Mutating a minibinder against protease synthase and sporulation negative regulatory protein PAI 1

Target, PAI 1 from Bacteroidota: MNIRPVITTDIALLQAIGKQTFYETFAETNTSKDMEQYLTTSFGTAKIQQELSNPDSLFFFAEEENEVIGYLKLNFASAQTEPQDPNAMEIERIYVLKEFHGSGVGQALYQKAIEVAKERKVSYVWLGVWEKNVRALRFYQKNGFVAFDAHTFVLGSDAQTDILMKLSMF

Starting binder: MKVEFELDLGDFSFSELVVAELEDGILRFKLMGKEYESPSSQVKKLLGIDSDDDNFTPEQIKEAVKKLARYIMRRYAHVF

The two are predicted to dock like this:
Amino acid sequence: MNIRPVITTDIALLQAIGKQTFYETFAETNTSKDMEQYLTTSFGTAKIQQELSNPDSLFFFAEEENEVIGYLKLNFASAQTEPQDPNAMEIERIYVLKEFHGSGVGQALYQKAIEVAKERKVSYVWLGVWEKNVRALRFYQKNGFVAFDAHTFVLGSDAQTDILMKLSMF
Amino acid sequence: MKVEFELDLGDFSFSELVVAELEDGILRFKLMGKEYESPSSQVKKLLGIDSDDDNFTPEQIKEAVKKLARYIMRRYAHVF
Repeated sequence: MNIRPVITTDIALLQAIGKQTFYETFAETNTSKDMEQYLTTSFGTAKIQQELSNPDSLFFFAEEENEVIGYLKLNFASAQTEPQDPNAMEIERIYVLKEFHGSGVGQALYQKAIEVAKERKVSYVWLGVWEKNVRALRFYQKNGFVAFDAHTFVLGSDAQTDILMKLSMF
Repeated sequence: MKVEFELDLGDFSFSELVVAELEDGILRFKLMGKEYESPSSQVKKLLGIDSDDDNFTPEQIKEAVKKLARYIMRRYAHVF
């Protein structure tokens, strides 16, 4: 297994993992016809190009036998998804394809994120995680993240709480 | 008010045409086949608005839907 940065020549690979991630996430709640339509119409390479050209957004692939099996997205400065210290780093996403869950891929992507945080000398690493994502909450808590804020919002009859967690790099 | 726009979540170029409607103090939109509702009081909180009325611009509605969509997607952000 190898962790490598995503570069501008990786557009097709980033599109492919994005589509697979979307499929694994939403296939259960959509018809096969609707999924096919989403996968053919909602993933444009122009927007991937724009994202990869942003110096404040970084992607990394996890690769096994020349296949992309997971990815990591990191945000800096104004690319962070909520107002934070300009010198902080956000882990926006760690995603491992379902087949490879529990095989240490997520840990490897996380260790790459921490390596980048150290190289960039960021003040803290932060993320938002859904309160019902117990697996991720336990993972980040074991790695020293502490809750520092939360967002509770109502979506119809459903309420969702996202927990903001951070790890000080001092 | 009814606002139609291309929602770009910034993650792997995913985009979806969204129709958002604010009516009777409730913002409604559909995302990935599921309908969502948010009261206008929550929309004001998301946008940092202190007004007692529901006089939102189209750009404010787009921003609120974008923020809500990001929160919805956080359900799936850390999967490993």

All structures and binding effects described here were predicted by computer rather than measured.

1. The first step put glutamate in place of the binder's Asp11 and lysine in place of Ser38. Asp11, in a loop, had formed a salt bridge with target Arg93 close to Glu92, while Ser38 had grazed target Val154. The pair was predicted to impair binding and was dropped. Glu11 added a salt bridge to target Lys73 but lay near both Glu51 and Glu92, and binder Gln42 lost its hydrogen bond to target Val154. Repulsion between acids may have outweighed the new attraction.

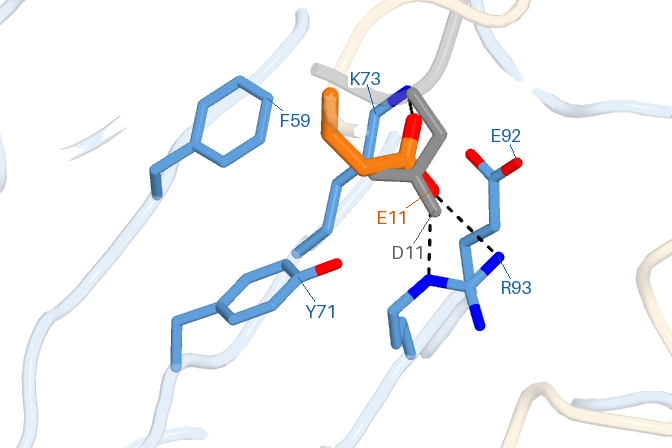
Glutamate (orange) in place of binder Asp11 (gray), with target Lys73, Glu92 and Arg93 in blue. Only one of the repeated predictions is pictured each time, with dashes for its possible hydrogen bonds; the text goes by what most predictions agree on, which may be fewer bonds.

2. Next came serine in place of Phe12 and leucine in place of Arg75. The loop phenylalanine had only brushed the target, whereas the helical arginine had rested on target Trp130 and hydrogen-bonded to Gln160. The predicted effect was negative, so neither stayed. Leu75 lay against target Trp130 and Phe153 without that bond, and Ser12 made little contact. Losing either the loop's bulk or the hydrogen bond could have been responsible.

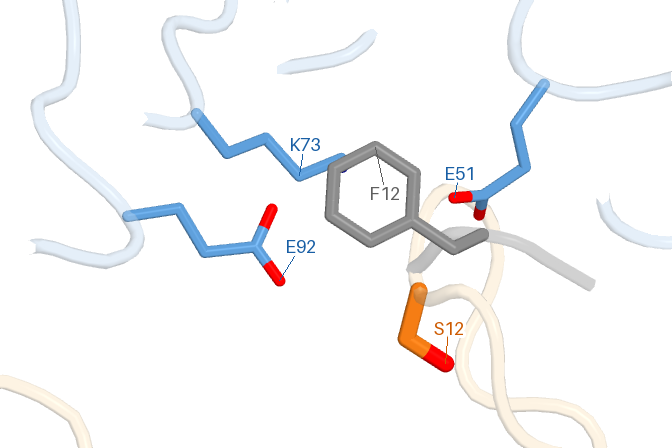
Serine in place of Phe12, with the old binder overlaid on the new pose, near target Glu51, Lys73 and Glu92.

3. This step combined histidine in place of Phe14, valine in place of Pro39, asparagine in place of Leu68 and glutamine in place of Arg75. Phe14, on a strand, had touched target Phe22, Ser42 and Phe43, and Arg75 target Trp130 and Gln160; the other two were peripheral. Predicted binding hardly moved, and the working design stood. His14 met target Phe22 and Tyr38, and Gln75 met Trp130 and Phe153, so new contacts may have offset lost ones.

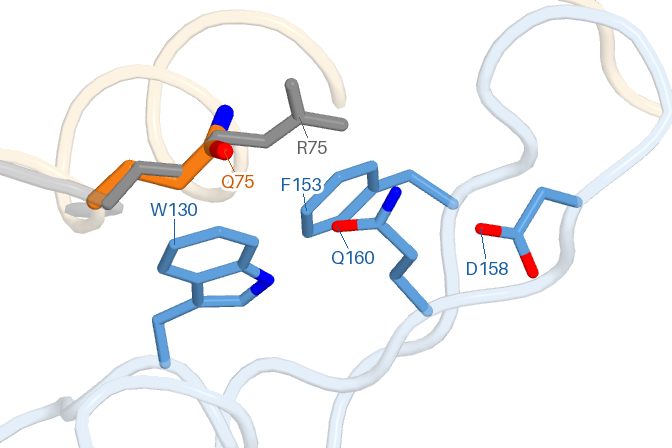
Glutamine in place of Arg75, beside target Trp130, Phe153 and Gln160.

4. Aspartate in place of Glu6 accompanied valine in place of the binder's Tyr71. Glu6 had made no lasting contact, but the helical tyrosine had leaned on target His151 and Phe153, with a backbone hydrogen bond to Gln160. These mutations were expected to hurt and were discarded. Val71 merely skimmed target Asp162 and Asp6 remained uninvolved, which suggested that the lost helix contacts mattered.

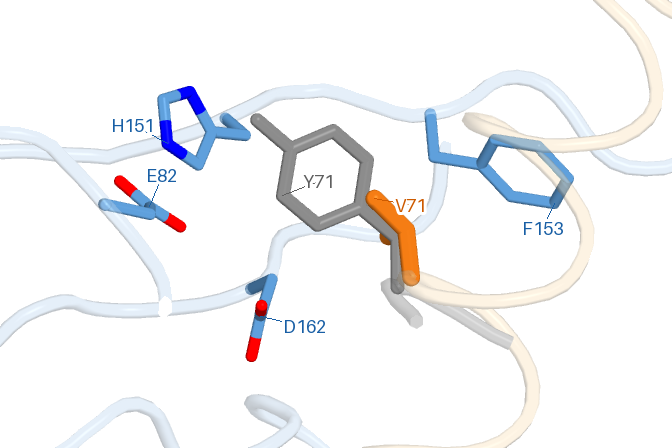
Valine in place of binder Tyr71, with target His151, Phe153 and Asp162.

5. The second helix received phenylalanine in place of Leu68, which had grazed target Phe153 and Leu155, and isoleucine in place of Arg75, the partner of target Trp130 and Gln160. The predicted effect was neutral, and neither was kept. Phe68 settled against target Phe153 and Ile75 against Trp130. Added nonpolar contact perhaps balanced losses such as the hydrogen bond to Gln160.

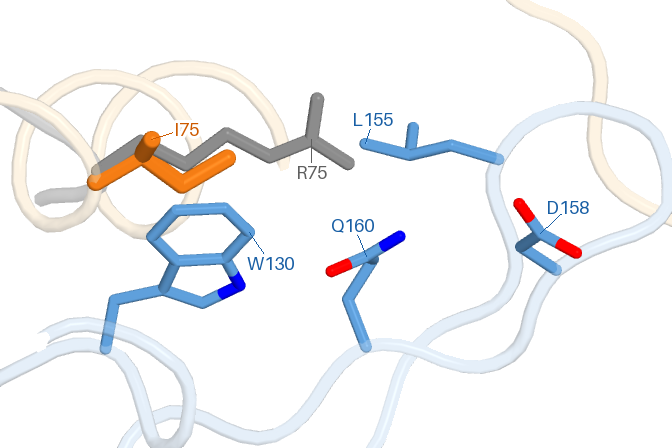
Isoleucine in place of Arg75, near target Trp130, Leu155 and Gln160.

6. Leucine in place of Ser13 was paired with phenylalanine in place of His78. Ser13, on a strand, had touched target Ile48. His78, in the C-terminal tail, had sat among target Ile91, Leu127, Val129 and Tyr140, hydrogen-bonding to Tyr140 and the Gly128 backbone. The pair was predicted to improve binding and entered the working design. Phe78 gave up those bonds but kept the packing and extended it to target Glu92, Arg93 and Ile94, while Leu13 reached target Leu14 and Phe59. Both largely nonpolar sites plausibly suited hydrophobic side chains, though their contributions could not be separated.

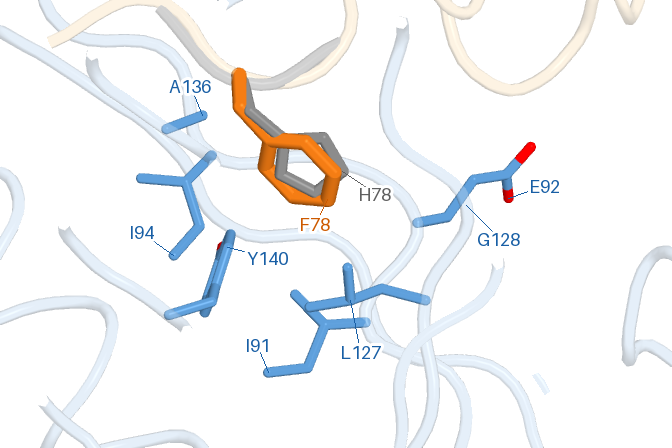
Phenylalanine in place of His78, among target Ile91, Ile94, Leu127 and Tyr140.

7. Serine went in place of Asp11 and methionine in place of Phe14. Asp11 had been lying against target Lys73 and the like-charged Glu92, and Phe14 against target Phe22, Tyr38, Ser42 and Phe43. The predicted effect was positive, and both were carried forward. Ser11 hydrogen-bonded to Glu92 and made a backbone hydrogen bond with target Tyr71, while Met14 kept all the old partners except Tyr38. Exchanging repulsion for a hydrogen bond was a likely benefit, although methionine may also have contributed.

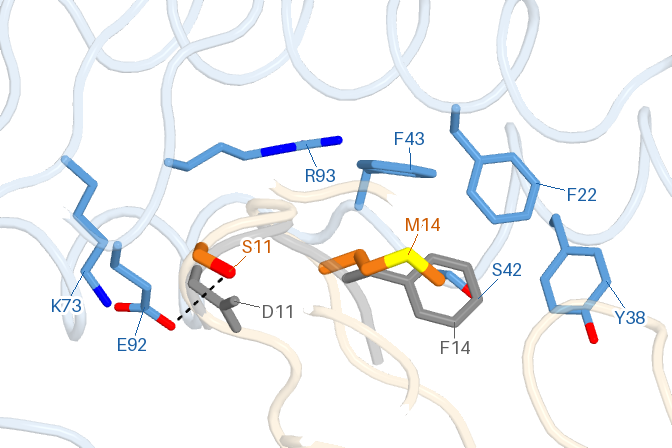
Serine in place of Asp11 and methionine in place of Phe14, with target Phe22, Phe43, Glu92 and Arg93.

8. This step introduced serine in place of Gly10, threonine in place of Ser15, glutamate in place of Gln42 and methionine in place of Arg75. Gly10 had scarcely reached the target, and Ser15 had made backbone hydrogen bonds with target Ser42. Gln42 had touched target Phe153 and Val154, and Arg75 target Trp130 and Gln160. Together the mutations were expected to help, and all joined the working design. Ser10 hydrogen-bonded to target Lys47 and Glu51, Thr15 preserved the backbone bonds, and Glu42 retained only packing with Val154. Met75 lay across Trp130, Phe153 and Gln160. New polar bonds in the loop and a flexible nonpolar chain between aromatic rings were both plausible contributors.

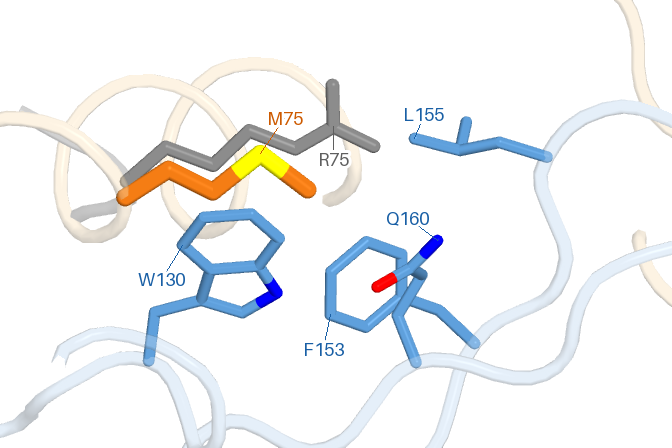
Methionine in place of Arg75, beside target Trp130, Phe153 and Gln160.

9. Tyrosine in place of Ser11 came with histidine in place of Val79. Ser11 had hydrogen-bonded to target Glu92; Val79, in the tail, had paired its backbone with target Ile94 and Val96 and touched Tyr95. Binding was predicted to suffer, and both were rejected. Tyr11 lost the Glu92 hydrogen bonds, while His79 kept valine's contacts and added target His101. Binder Arg74 also lost its salt bridge to target Asp162, so the two rings may have disturbed the wider fit.

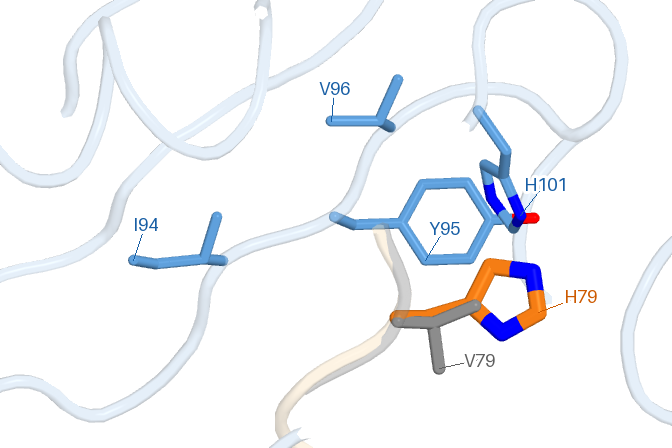
Histidine in place of Val79, with target Ile94, Tyr95, Val96 and His101.

10. Glutamine was tried in place of Ser10, which had hydrogen-bonded to target Lys47 and Glu51, along with isoleucine in place of Val79, which had run alongside target Ile94 to Val96. The prediction was essentially unchanged, so the working design stayed. Gln10 bonded to target Glu92 instead, and Ile79 reproduced valine's contacts. One polar partner apparently could stand in for the others.

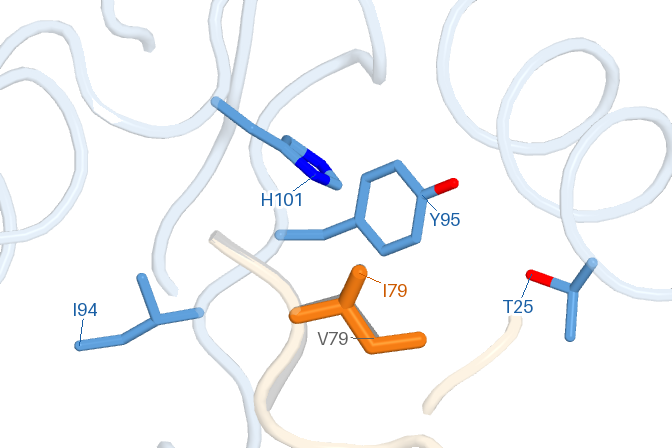
Isoleucine in place of Val79, near target Thr25, Ile94 and Tyr95.

11. The next mutations were serine in place of Asp8, the salt-bridge partner of target Lys47, and leucine in place of Phe78, which had occupied the target pocket around Leu127 and Tyr140. They were expected neither to help nor to hurt and were left out. Ser8 hydrogen-bonded to Lys47, and Leu78 held most pocket contacts, losing target Ile91 and Glu92. An aromatic ring therefore seemed dispensable there.

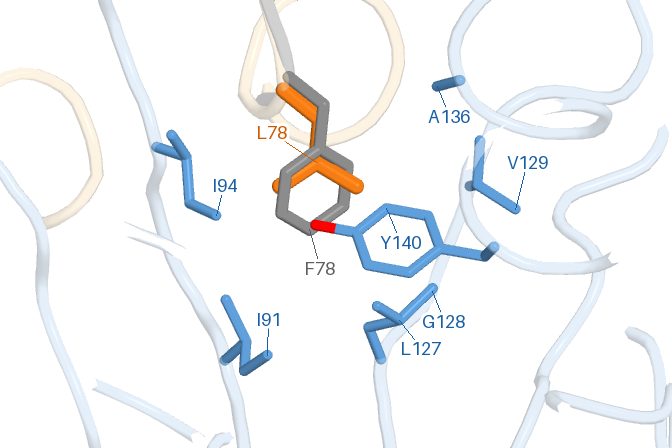
Leucine in place of Phe78, among target Ile94, Leu127, Val129 and Tyr140.

12. This step put methionine in place of Ser11, arginine in place of Glu37, alanine in place of Pro39 and aspartate in place of Arg70. Ser11 had hydrogen-bonded to target Glu92, Glu37 to target Gly156 and Arg70 to target Thr81; Pro39 was marginal. Predicted binding held level, and none was adopted. Met11 rested on target Arg93, Ala39 and Asp70 had no stable partners, and Arg37 kept the Gly156 bond. That bond joined two backbones, probably explaining why it survived a charge reversal.

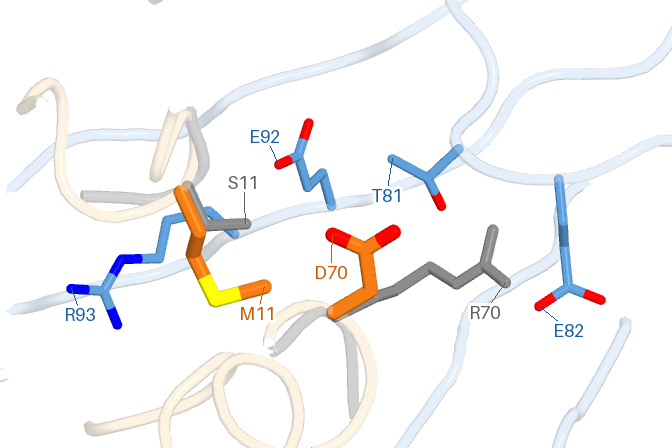
Methionine in place of Ser11 and aspartate in place of Arg70, with target Thr81, Glu82, Glu92 and Arg93.

13. Threonine in place of Glu16 and phenylalanine in place of Tyr36 were combined with glutamate in place of Ala77 and threonine in place of Val79. Glu16 had hydrogen-bonded to target Tyr38, Tyr36 had touched target Leu155, and both tail residues had paired with the target backbone at Ile94, Val79 also at Val96. The set was predicted to impair binding and was dropped. Phe36 kept its contact, but Thr16 lost the hydrogen bond. Glu77 and Thr79 met target Arg93 and His101 respectively, and their pairing with the strand disappeared, a likely cost.

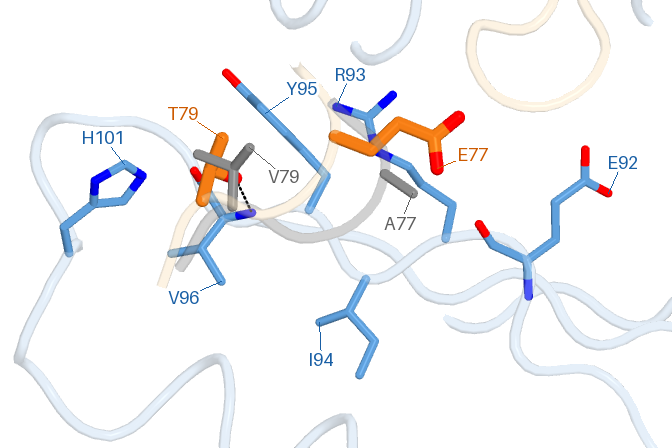
Threonine in place of Val79 and glutamate in place of Ala77, beside target Arg93, Ile94, Val96 and His101.

14. Another step brought histidine in place of Thr15, serine in place of Arg70, aspartate in place of Ala77 and isoleucine in place of Phe80. The first three had hydrogen-bonded to target Ser42, Thr81 and Ile94 respectively, and Phe80 had nestled among target Ile94, Val96, Gly106 and Phe139. The predicted effect was negative, and none stayed. His15 kept its bonds, whereas Ser70 lost contact. Asp77 gained a salt bridge to target Arg93 but lost the Ile94 pairing, and Ile80 retained only Phe139. A loosened tail again seemed a reasonable explanation.

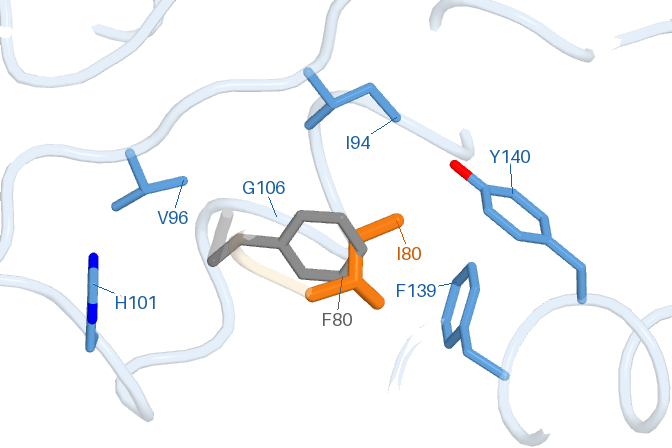
Isoleucine in place of Phe80, with target Ile94, Val96, Gly106 and Phe139.

15. The binder's second helix took asparagine in place of Tyr71 and valine in place of Arg74. The tyrosine had touched target His151, Phe153 and Asp162, and the arginine had formed salt bridges with target Glu82 and Asp162. Little change in binding was predicted, and the working design remained. Asn71 still reached Phe153, unlike the earlier valine at that position, while Val74 lay against target Gly128, Val129 and Asp162. The contacts did not fully explain why losing the salt bridges cost so little.

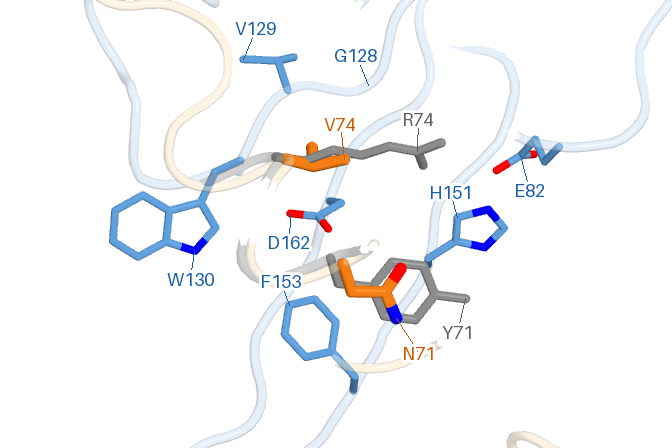
Valine in place of Arg74 and asparagine in place of binder Tyr71, near target Glu82, Val129, Phe153 and Asp162.

16. Methionine in place of Phe12 was joined by glutamine in place of Val79. Phe12 had come to rest on target Phe26 and Arg93, and Val79 had paired with target Ile94 and Val96. The predicted effect was neutral, and neither was retained. Both new residues preserved those contacts, probably explaining the tolerance. Gln79 added a hydrogen bond to target Thr25, while binder Ser11 lost one to target Glu92.

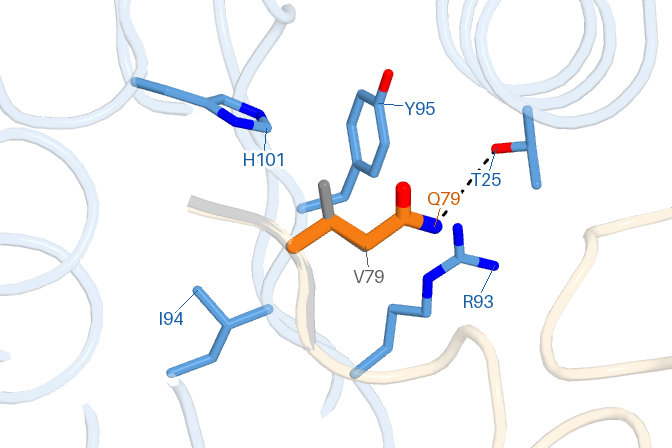
Glutamine in place of Val79, beside target Thr25, Ile94 and Tyr95.

The best design was the working design from step 8, which was predicted to bind far better than the start, with a confidently modelled interface. It carried the new residues Ser10, Ser11, Leu13, Met14, Thr15, Glu42, Met75 and Phe78.

Final binder: MKVEFELDLSSFLMTELVVAELEDGILRFKLMGKEYESPSSEVKKLLGIDSDDDNFTPEQIKEAVKKLARYIMRMYAFVF

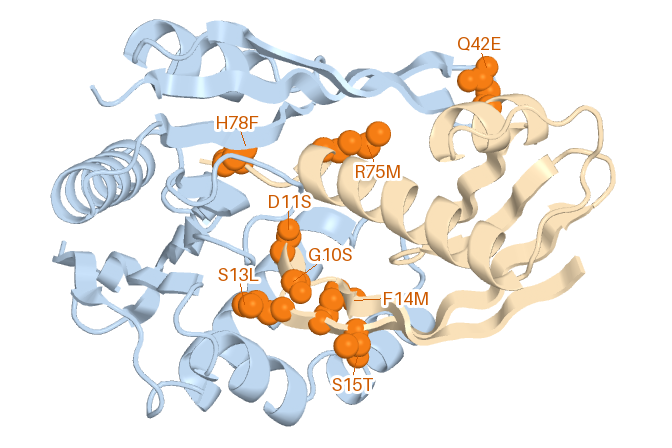
The final complex, with the target in pale blue, the binder in pale orange and the mutated side chains as orange spheres.

Because mutations always came in groups, the preferences of single positions remained inferences. In the binder's tail, the predictions favored phenylalanine or leucine at 78 for the pocket around target Leu127 and Tyr140, phenylalanine at 80, and backbone pairing of 77 and 79 with the target strand at Ile94 and Val96. Alanine suited 77, while 79 accepted valine, isoleucine or glutamine.

Nearer the binder's N-terminus, they favored uncharged hydrogen-bonding residues at 10 and 11, facing target Lys47, Glu51 and Glu92, although 11 also tolerated methionine. Hydrophobic side chains suited 12 to 14, beside the backbone pairing of 15 with target Ser42. On the second helix, they favored methionine at 75 against target Trp130 and Phe153, and a residue at 71 that still reached Phe153.

The changes to avoid, judging from combinations predicted to hurt, were acids at binder positions 11 or 77, serine at 12, valine at 71, isoleucine at 80, tyrosine at 11 together with histidine at 79, and anything that broke the tail's backbone pairing, even in exchange for a salt bridge.